# Fitting a nanobody to the mixed surface of CutA

This site on CutA, a divalent-cation tolerance protein from Pseudomonadota, sets acidic side chains among aromatic rings, beside a helix bearing positive charges. A binder must cover the nonpolar surface while compensating each charged group for the water it displaces.

Target sequence: MSEVLLVVTNLPDRASAERVAEALVIQRVAACVNVLAECVSIYRWEGKLEHANEVPLLIKTTRAAYPKLEVALRKLHPYELPEIIALPVDTGLPEYLNWVVQETQTGNQA

Starting nanobody (VHH): EVQLVESGGGVVQPGRSLRLSCAASGFTSILYIIHWVRQAPGKGLEWIGNIWYDGFTKYNPSLKSLVTISRDDSTNTLYLQMNSLRAEDTAIYYCARSKASPGRPSGGFDSWGKGTLVTVSS

Here is the predicted structure of the unmutated complex.
Amino acid sequence: MSEVLLVVTNLPDRASAERVAEALVIQRVAACVNVLAECVSIYRWEGKLEHANEVPLLIKTTRAAYPKLEVALRKLHPYELPEIIALPVDTGLPEYLNWVVQETQTGNQA
Amino acid sequence: EVQLVESGGGVVQPGRSLRLSCAASGFTSILYIIHWVRQAPGKGLEWIGNIWYDGFTKYNPSLKSLVTISRDDSTNTLYLQMNSLRAEDTAIYYCARSKASPGRPSGGFDSWGKGTLVTVSS
């Protein structure tokens, strides 16, 4: 298992997705964020089957940065209950994984 | 039965601080969020901020420097601390509950208190 996490969240539209993605990279809580094409989310809520159009984000970060990432997402996200799921990255190109670690370190003046 | 009861309102002088309380029951679920909302005379509702079961807070950006929301889990009480009060902060202050809705913004408020009046007057 590497130090790298892939975090998934969904935003209501492309503008909010790009705004959130940029903020996470600027704050150095993520090394890279992919803003994907729109998807349809289907889920049950209060007994009703819901359909929503959303824009997924794939967020590359680290176990060490994740607590700060989660706080940033909760502050930036327009939903009251945002989807925030972290998946461990088992393996990958070592130089890329090392770059993710380097880009999410805040060991200097922040 | 869900109940929200605000208290702590009254007349205060400009520049002073005031802490409002919201006595709440049954609000330990991660799906429920408590909000503070106010309504000045002749105005619409203004959202102040909210707090989750774990203490996470969000604030109206225009009020963020003036207010703090907190909770005491042992008494199921929520607090709104307001600092440097101004005449425009005169309003009825409510606490309200929402159920956090996944996949979209708020699902709306399902419970309201009766409100507590704050008058900022010299």
């Amino acid at each position: 298992m590497s130090e790298v996490l892939l975090v998934v969240t969904n935003l209501p539209d492309r503008a909010s997705a790009e705004r959130v993605a940029e903020a996470l990279v600027i704050q150095r809580v993520a090394a890279c964020v992919n803003v994907l094409a729109e998807c349809v989310s289907i889920y049950r809520w209060e007994g009703k089957l819901e359909h929503a159009n959303e824009v997924p984000l794939l967020i590359k970060t680290t176990r060490a940065a994740y607590p700060k990432l989660e706080v940033a997402l909760r502050k930036l996200h327009p939903y009251e209950l945002p989807e925030i799921i972290a998946l461990p990255v088992d393996t990958g190109l070592p130089e890329y994984l090392n770059w993710v670690v380097q880009e999410t370190q805040t060991g200097n003046q922040a | 039965e869900v109940q929200l009861v605000e208290s702590g309102g009254g007349v205060v002088q400009p520049g002073r601080s005031l802490r409002l309380s919201c006595a709440a029951s049954g609000f330990t679920s991660i799906l429920y969020i408590i909000h503070w909302v106010r309504q000045a005379p002749g105005k619409g509702l203004e959202w102040i901020g909210n707090i989750w079961y774990d203490g996470f807070t969000k604030y109206n950006p225009s009020l963020k420097s003036l207010v703090t929301i907190s909770r005491d889990d042992s008494t199921n009480t929520l607090y709104l601390q307001m600092n440097s009060l101004r005449a425009e902060d005169t309003a009825i202050y409510y606490c309200a509950r929402s159920k956090a809705s996944p996949g979209r913004p708020s699902g709306g408020f399902d419970s309201w208190g009766k409100g507590t009046l704050v008058t900022v007057s010299s």

All structures here are predicted, and every outcome is computed from the modelled interface rather than measured. Numbering is sequential along each chain and follows no antibody scheme.

Initially, binder Ile33, His35, Ser98 and Ser106 gather around target Glu80, in a loop. CDR2 meets the target helix at Arg74 and Lys75, while CDR3 covers target Tyr43 and Trp45. Each variant is compared with the parent sequence, meaning the best design so far, and only improvements carry forward.

## 1. Gly103→Val and Arg104→Asn

Together, these CDR3 edits are predicted to be unfavorable for binding. In the parent, Gly103 grazes the target and Arg104 forms a salt bridge with target Glu50. The variant has no reliable pose, so either added bulk or lost charge could be responsible.

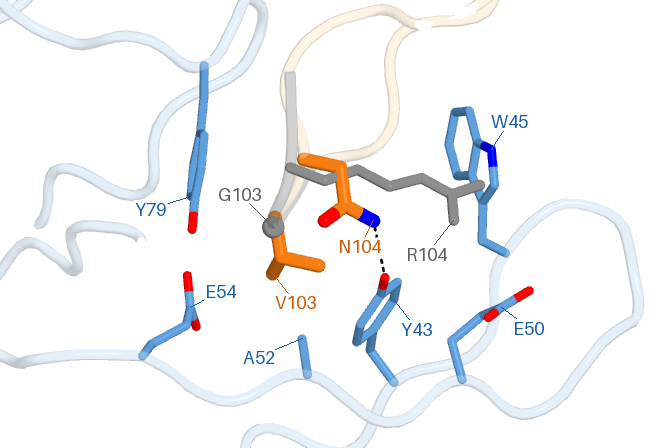
Gly103→Val and Arg104→Asn near target Tyr43, Glu50 and Glu54, with old side chains gray, new ones orange and target residues blue. Only one of the repeated predictions is pictured each time, with dashes for its possible hydrogen bonds; the description keeps to bonds found in a majority of the models.

## 2. Arg104→Ser

The Arg104→Ser variant is expected to bind less tightly than the parent sequence. It cannot be placed confidently, but serine is short and uncharged, suggesting that the bridge to target Glu50 matters in this parent.

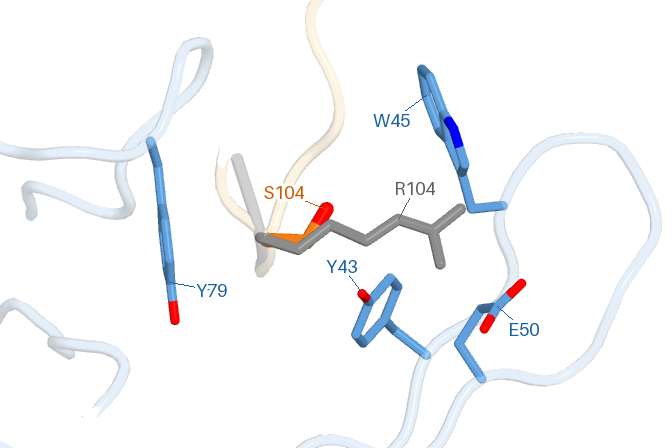
Arg104→Ser near target Trp45 and Glu50.

## 3. Gly103→Lys and Pro105→Arg

The prediction flags this pair as a possible affinity gain. Binder Lys103 lies against target Tyr43 and Tyr79 and forms a salt bridge with Glu54. Binder Arg105 gives up proline's packing on target Tyr79 and only brushes Glu80. Lysine's long hydrocarbon stem and charged tip plausibly suit this aromatic, acidic patch, although neither edit is isolated. Both carry forward.

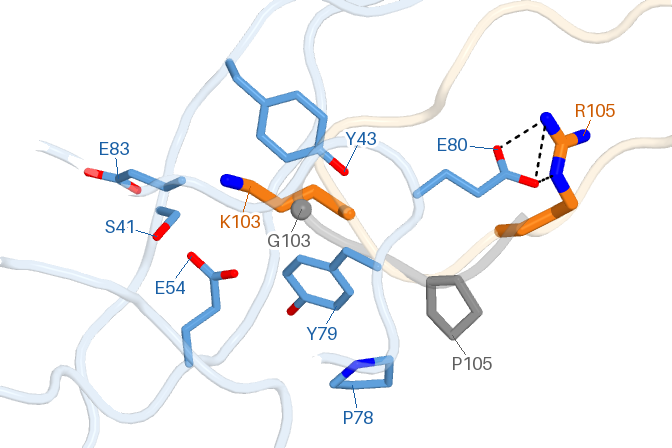
Gly103→Lys and Pro105→Arg near target Tyr43, Glu54 and Tyr79.

## 4. Leu31→Ile and Phe56→Thr

These edits are computed to be strongly unfavorable for binding, and no dependable pose emerges. In the parent, CDR1 Leu31 hardly reaches target Leu81, whereas CDR2 Phe56 rests on target Arg74 and Lys75. Losing that ring seems the likelier cause.

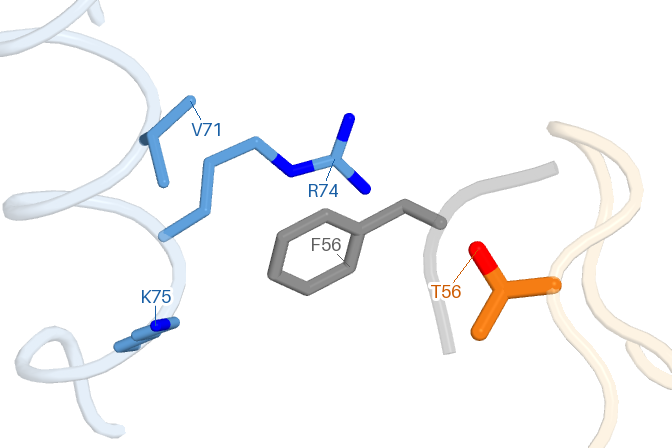
Phe56→Thr near target Val71, Arg74 and Lys75.

## 5. Ile33→His and Phe56→Glu

This variant is predicted to bind far less tightly than the parent. It replaces CDR1 Ile33, which contacts target Glu80, and again removes the binder's ring. A negative charge might seem suited to the basic helix, but the pose is too uncertain to show any pairing.

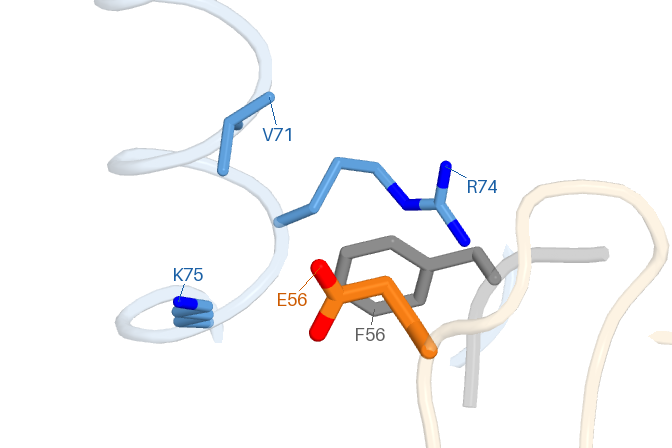
Phe56→Glu near target Val71, Arg74 and Lys75.

## 6. Ile33→Arg and Ser101→Arg

Modelling points to a possible large affinity gain from this pair. Binder Arg33 hydrogen-bonds to the backbone of target Glu80, a residue isoleucine only packed against. In CDR3, Arg101 keeps serine's contact with target Trp45 and trades backbone hydrogen bonds to Glu80 and Leu81 for a salt bridge with Glu50. Long hydrogen-bond donors appear to suit this oxygen-rich surface. Both edits join the parent sequence.

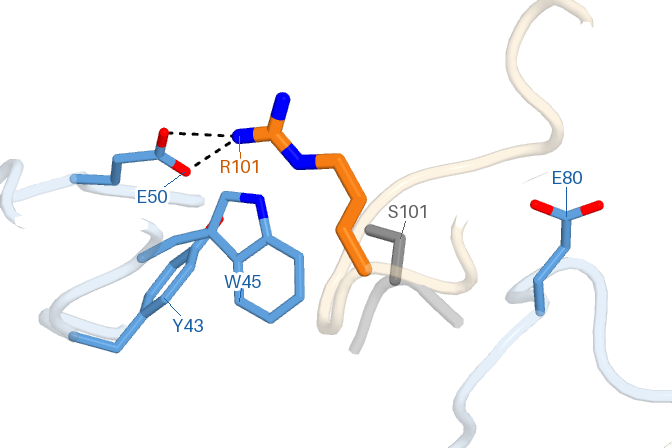
Ser101→Arg near target Trp45, Glu50 and Glu80.

## 7. Arg33→Leu and Arg101→Pro

This combination is predicted to be highly unfavorable for binding. Leucine cannot make arginine's hydrogen bond to the target Glu80 backbone, and binder Ser98 also loses its bond to that residue. Proline stays on target Trp45 without bridging to Glu50. This variant alone cannot apportion the loss.

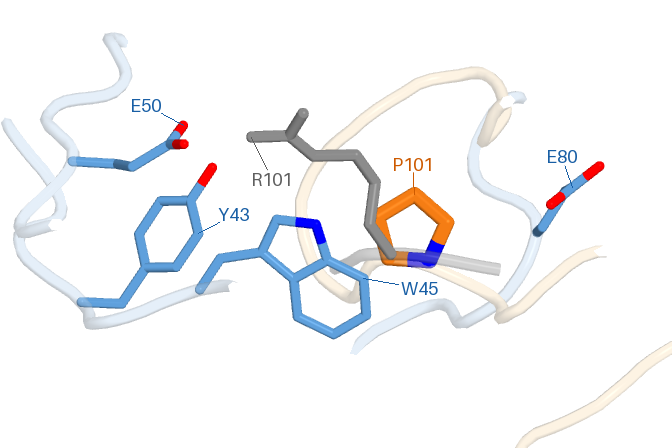
Arg101→Pro near target Trp45, Glu50 and Glu80.

## 8. Pro102→Leu

With Pro102→Leu, the modelled complex is far less tight than the parent's and lacks a trustworthy pose. The binder's proline nestles against target Tyr43, Trp45 and Leu81. Leucine is also hydrophobic, so proline's compact shape or backbone restraint probably matters.

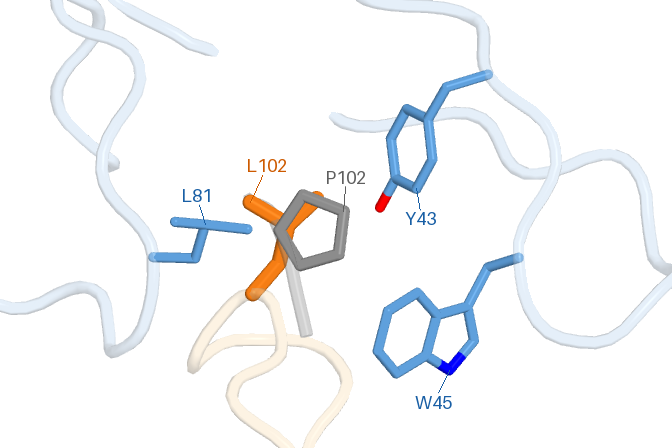
Pro102→Leu near target Tyr43, Trp45 and Leu81.

## 9. Arg101→Pro

Alone, Arg101→Pro registers as possibly neutral for predicted affinity, and the parent stays. Contact with target Trp45 persists at this position, while the bridge to target Glu50 disappears. New contacts, including a hydrogen bond from binder Asn50 to target Glu80, may compensate. The comparison implicates Arg33→Leu in variant 7's large loss.

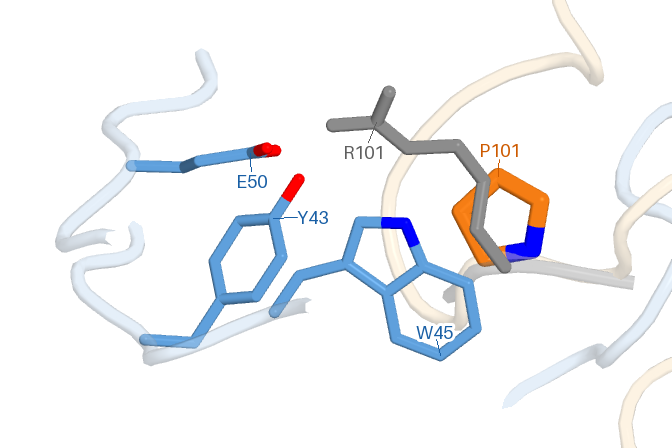
Arg101→Pro near target Tyr43, Trp45 and Glu50.

## 10. Arg33→Leu and Arg101→Phe

These edits are expected to be very unfavorable for binding. Phenylalanine retains packing on target Trp45 but cannot form the salt bridge. Binder positions 33 and 98 again lose their hydrogen bonds to target Glu80, strengthening the case against Leu33.

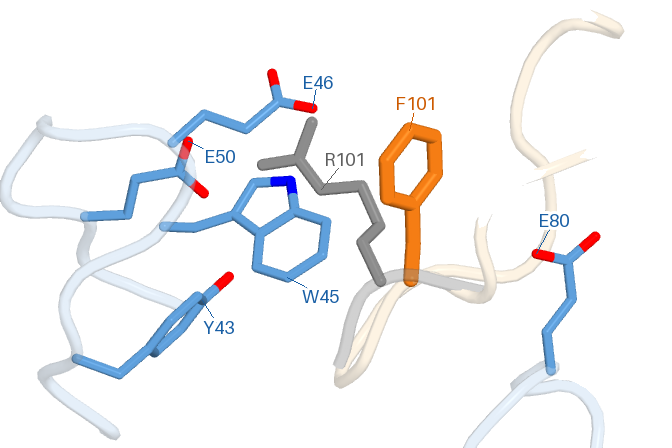
Arg101→Phe near target Trp45 and Glu50.

## 11. Lys103→His

The Lys103→His variant is predicted to bind more tightly than the parent. Lysine's salt bridges to target Glu54 and Glu83 give way to a hydrogen bond with Glu54 and a backbone hydrogen bond to Tyr79, while packing on Tyr43 remains. Binder Arg105 also settles against target Tyr79. A compact polar ring may fit well enough to outweigh the lost charge. His103 carries forward.

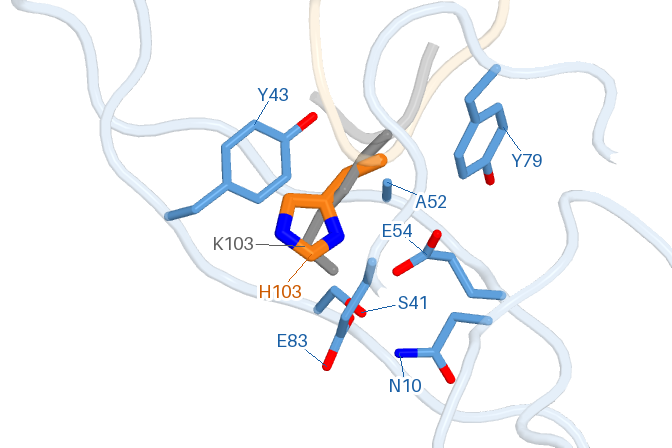
Lys103→His near target Tyr43, Glu54, Tyr79 and Glu83.

## 12. Asp54→Trp and Ser98→Arg

The calculation flags a possible large affinity loss for this pair. Binder Asp54, in CDR2, pairs with target Arg74, whereas tryptophan finds no stable contact. Binder Arg98, in CDR3, replaces serine's hydrogen bond to target Glu80 with a salt bridge, apparently too little compensation.

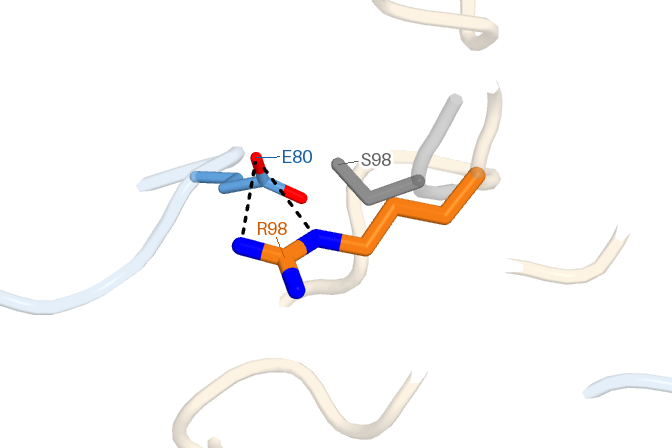
Ser98→Arg near target Glu80.

## 13. Asp54→Ser and Ser98→Gly

Shrinking these side chains is predicted to be strongly unfavorable for binding. Binder Ser54 scarcely reaches target Arg74, and Gly98 has no hydroxyl to offer target Glu80. Both variants at these positions lose the Arg74 bridge, a plausible but unisolated common cause.

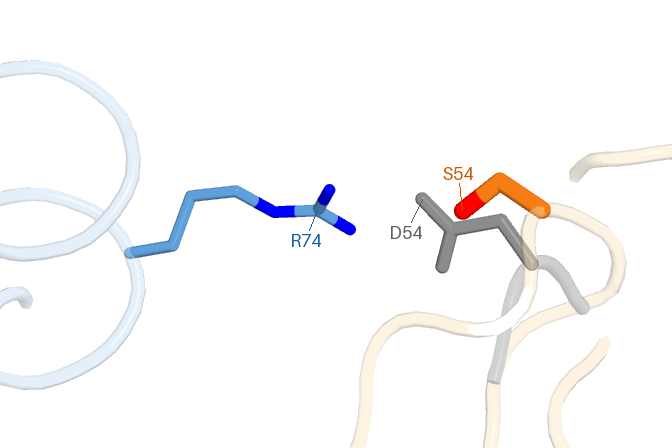
Asp54→Ser near target Arg74.

## 14. Asp54→Tyr and Arg101→Ser

This variant is computed to bind much less tightly than the parent, with no convincing pose. It removes charged partners of target Arg74 and Glu50. Since binder position 101 tolerated proline earlier, suspicion falls more on losing Asp54.

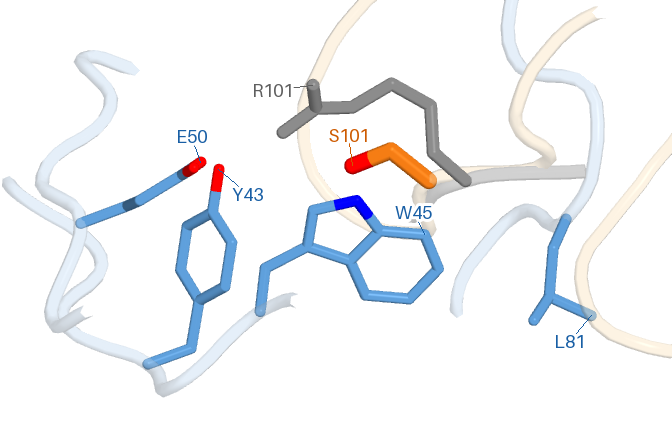
Arg101→Ser near target Trp45, Glu50 and Leu81.

## 15. Pro102→Leu and Arg105→Trp

Here modelling signals a possible steep drop in affinity. Leucine preserves contact with target Trp45 and Leu81, but neighboring binder Arg101 loses the backbone hydrogen bond to Leu81 that it makes in this parent. Tryptophan forfeits Arg105's salt bridge with target Asp13 and only skims Pro78 and Tyr79. Pro102→Leu fared badly alone, so tryptophan's share is uncertain.

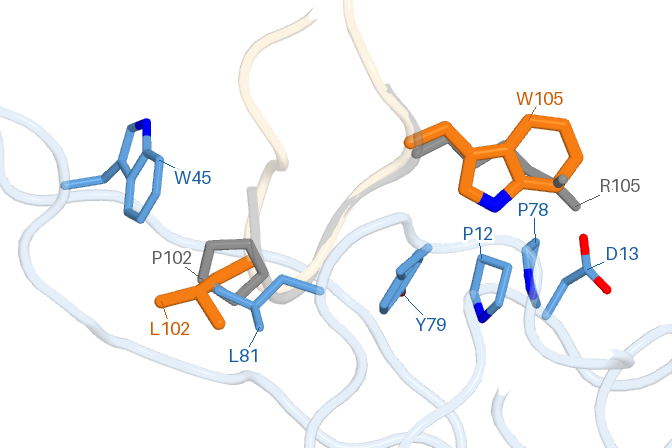
Pro102→Leu and Arg105→Trp near target Asp13, Trp45, Tyr79 and Leu81.

## 16. Arg101→Tyr and His103→Arg

The pair is predicted to be highly unfavorable for binding. Tyrosine replaces a salt bridge with hydrogen bonds to target Tyr43 and Glu50, while arginine bridges to target Glu54 but lacks histidine's backbone bond to Tyr79. These ample contacts do not readily explain the result. Hydrogen bonds lost from binder His35 to target Glu80 and from binder Arg104 to target His51 may contribute.

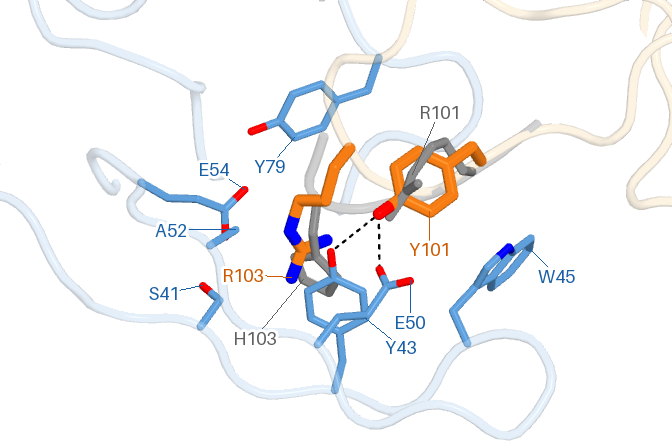
Arg101→Tyr and His103→Arg near target Tyr43, Glu50 and Glu54.

## 17. Lys58→Glu and Arg101→Asn

This variant is expected to bind far less tightly than the parent. CDR2 Lys58 donates hydrogen bonds to the target backbone at Arg74 and His77, which glutamate cannot do. Binder Lys64 also comes near the like charge of target Lys75. Asparagine keeps contact with target Trp45 and hydrogen-bonds to Glu50, making the charge reversal the likelier cause.

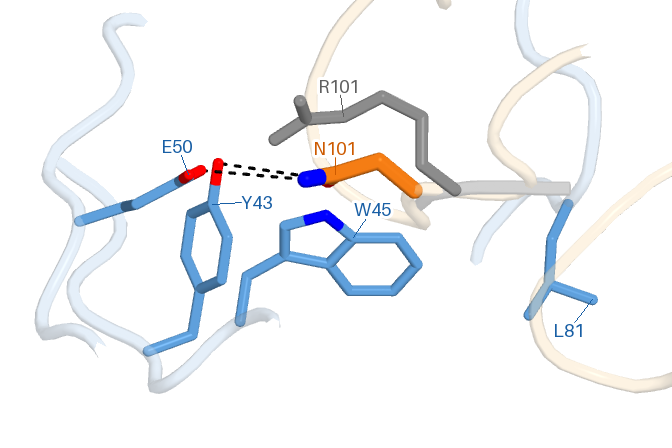
Arg101→Asn near target Tyr43, Trp45 and Glu50.

## What the predictions favor

The best design is variant 11, predicted to bind far better than the start, with a confidently modelled interface. It carries Ile33→Arg, Ser101→Arg, Gly103→His and Pro105→Arg.

Final sequence: EVQLVESGGGVVQPGRSLRLSCAASGFTSILYRIHWVRQAPGKGLEWIGNIWYDGFTKYNPSLKSLVTISRDDSTNTLYLQMNSLRAEDTAIYYCARSKARPHRRSGGFDSWGKGTLVTVSS

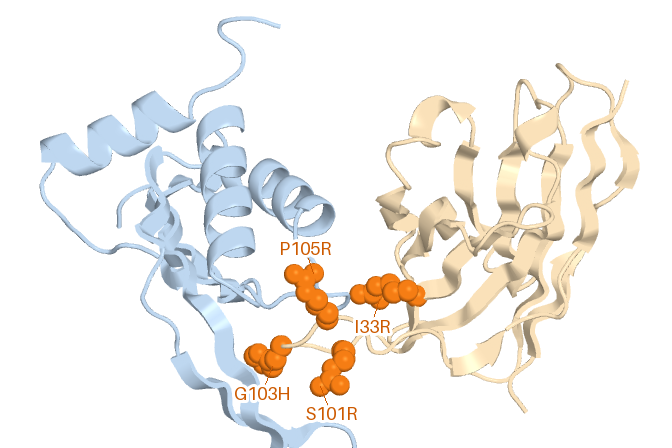
The final complex, with the target pale blue, the binder pale orange and side chains that differ from the start as orange spheres.

The predictions favor surrounding target Glu80 with hydrogen-bond donors: binder Arg33 for its backbone, supported by His35 and Ser98. Along the target helix, they favor an acid at binder position 54, an aromatic ring at 56 and lysine at 58, although this evidence comes from paired edits.

In CDR3, they favor proline at 102 against target Trp45 and Leu81, and histidine at 103 against target Tyr43 and Glu54. Binder Arg104, which ends up bonded to the target His51 backbone, is worth keeping. Binder Arg105 reaches target Asp13, though its separate value is untested. Binder position 101 packs against target Trp45 with various side chains, and its salt bridge appears dispensable.

The changes to avoid in the binder are leucine at 33 or 102, short neutral residues at 104, and combinations that strip CDR2 of its acid, ring or lysine.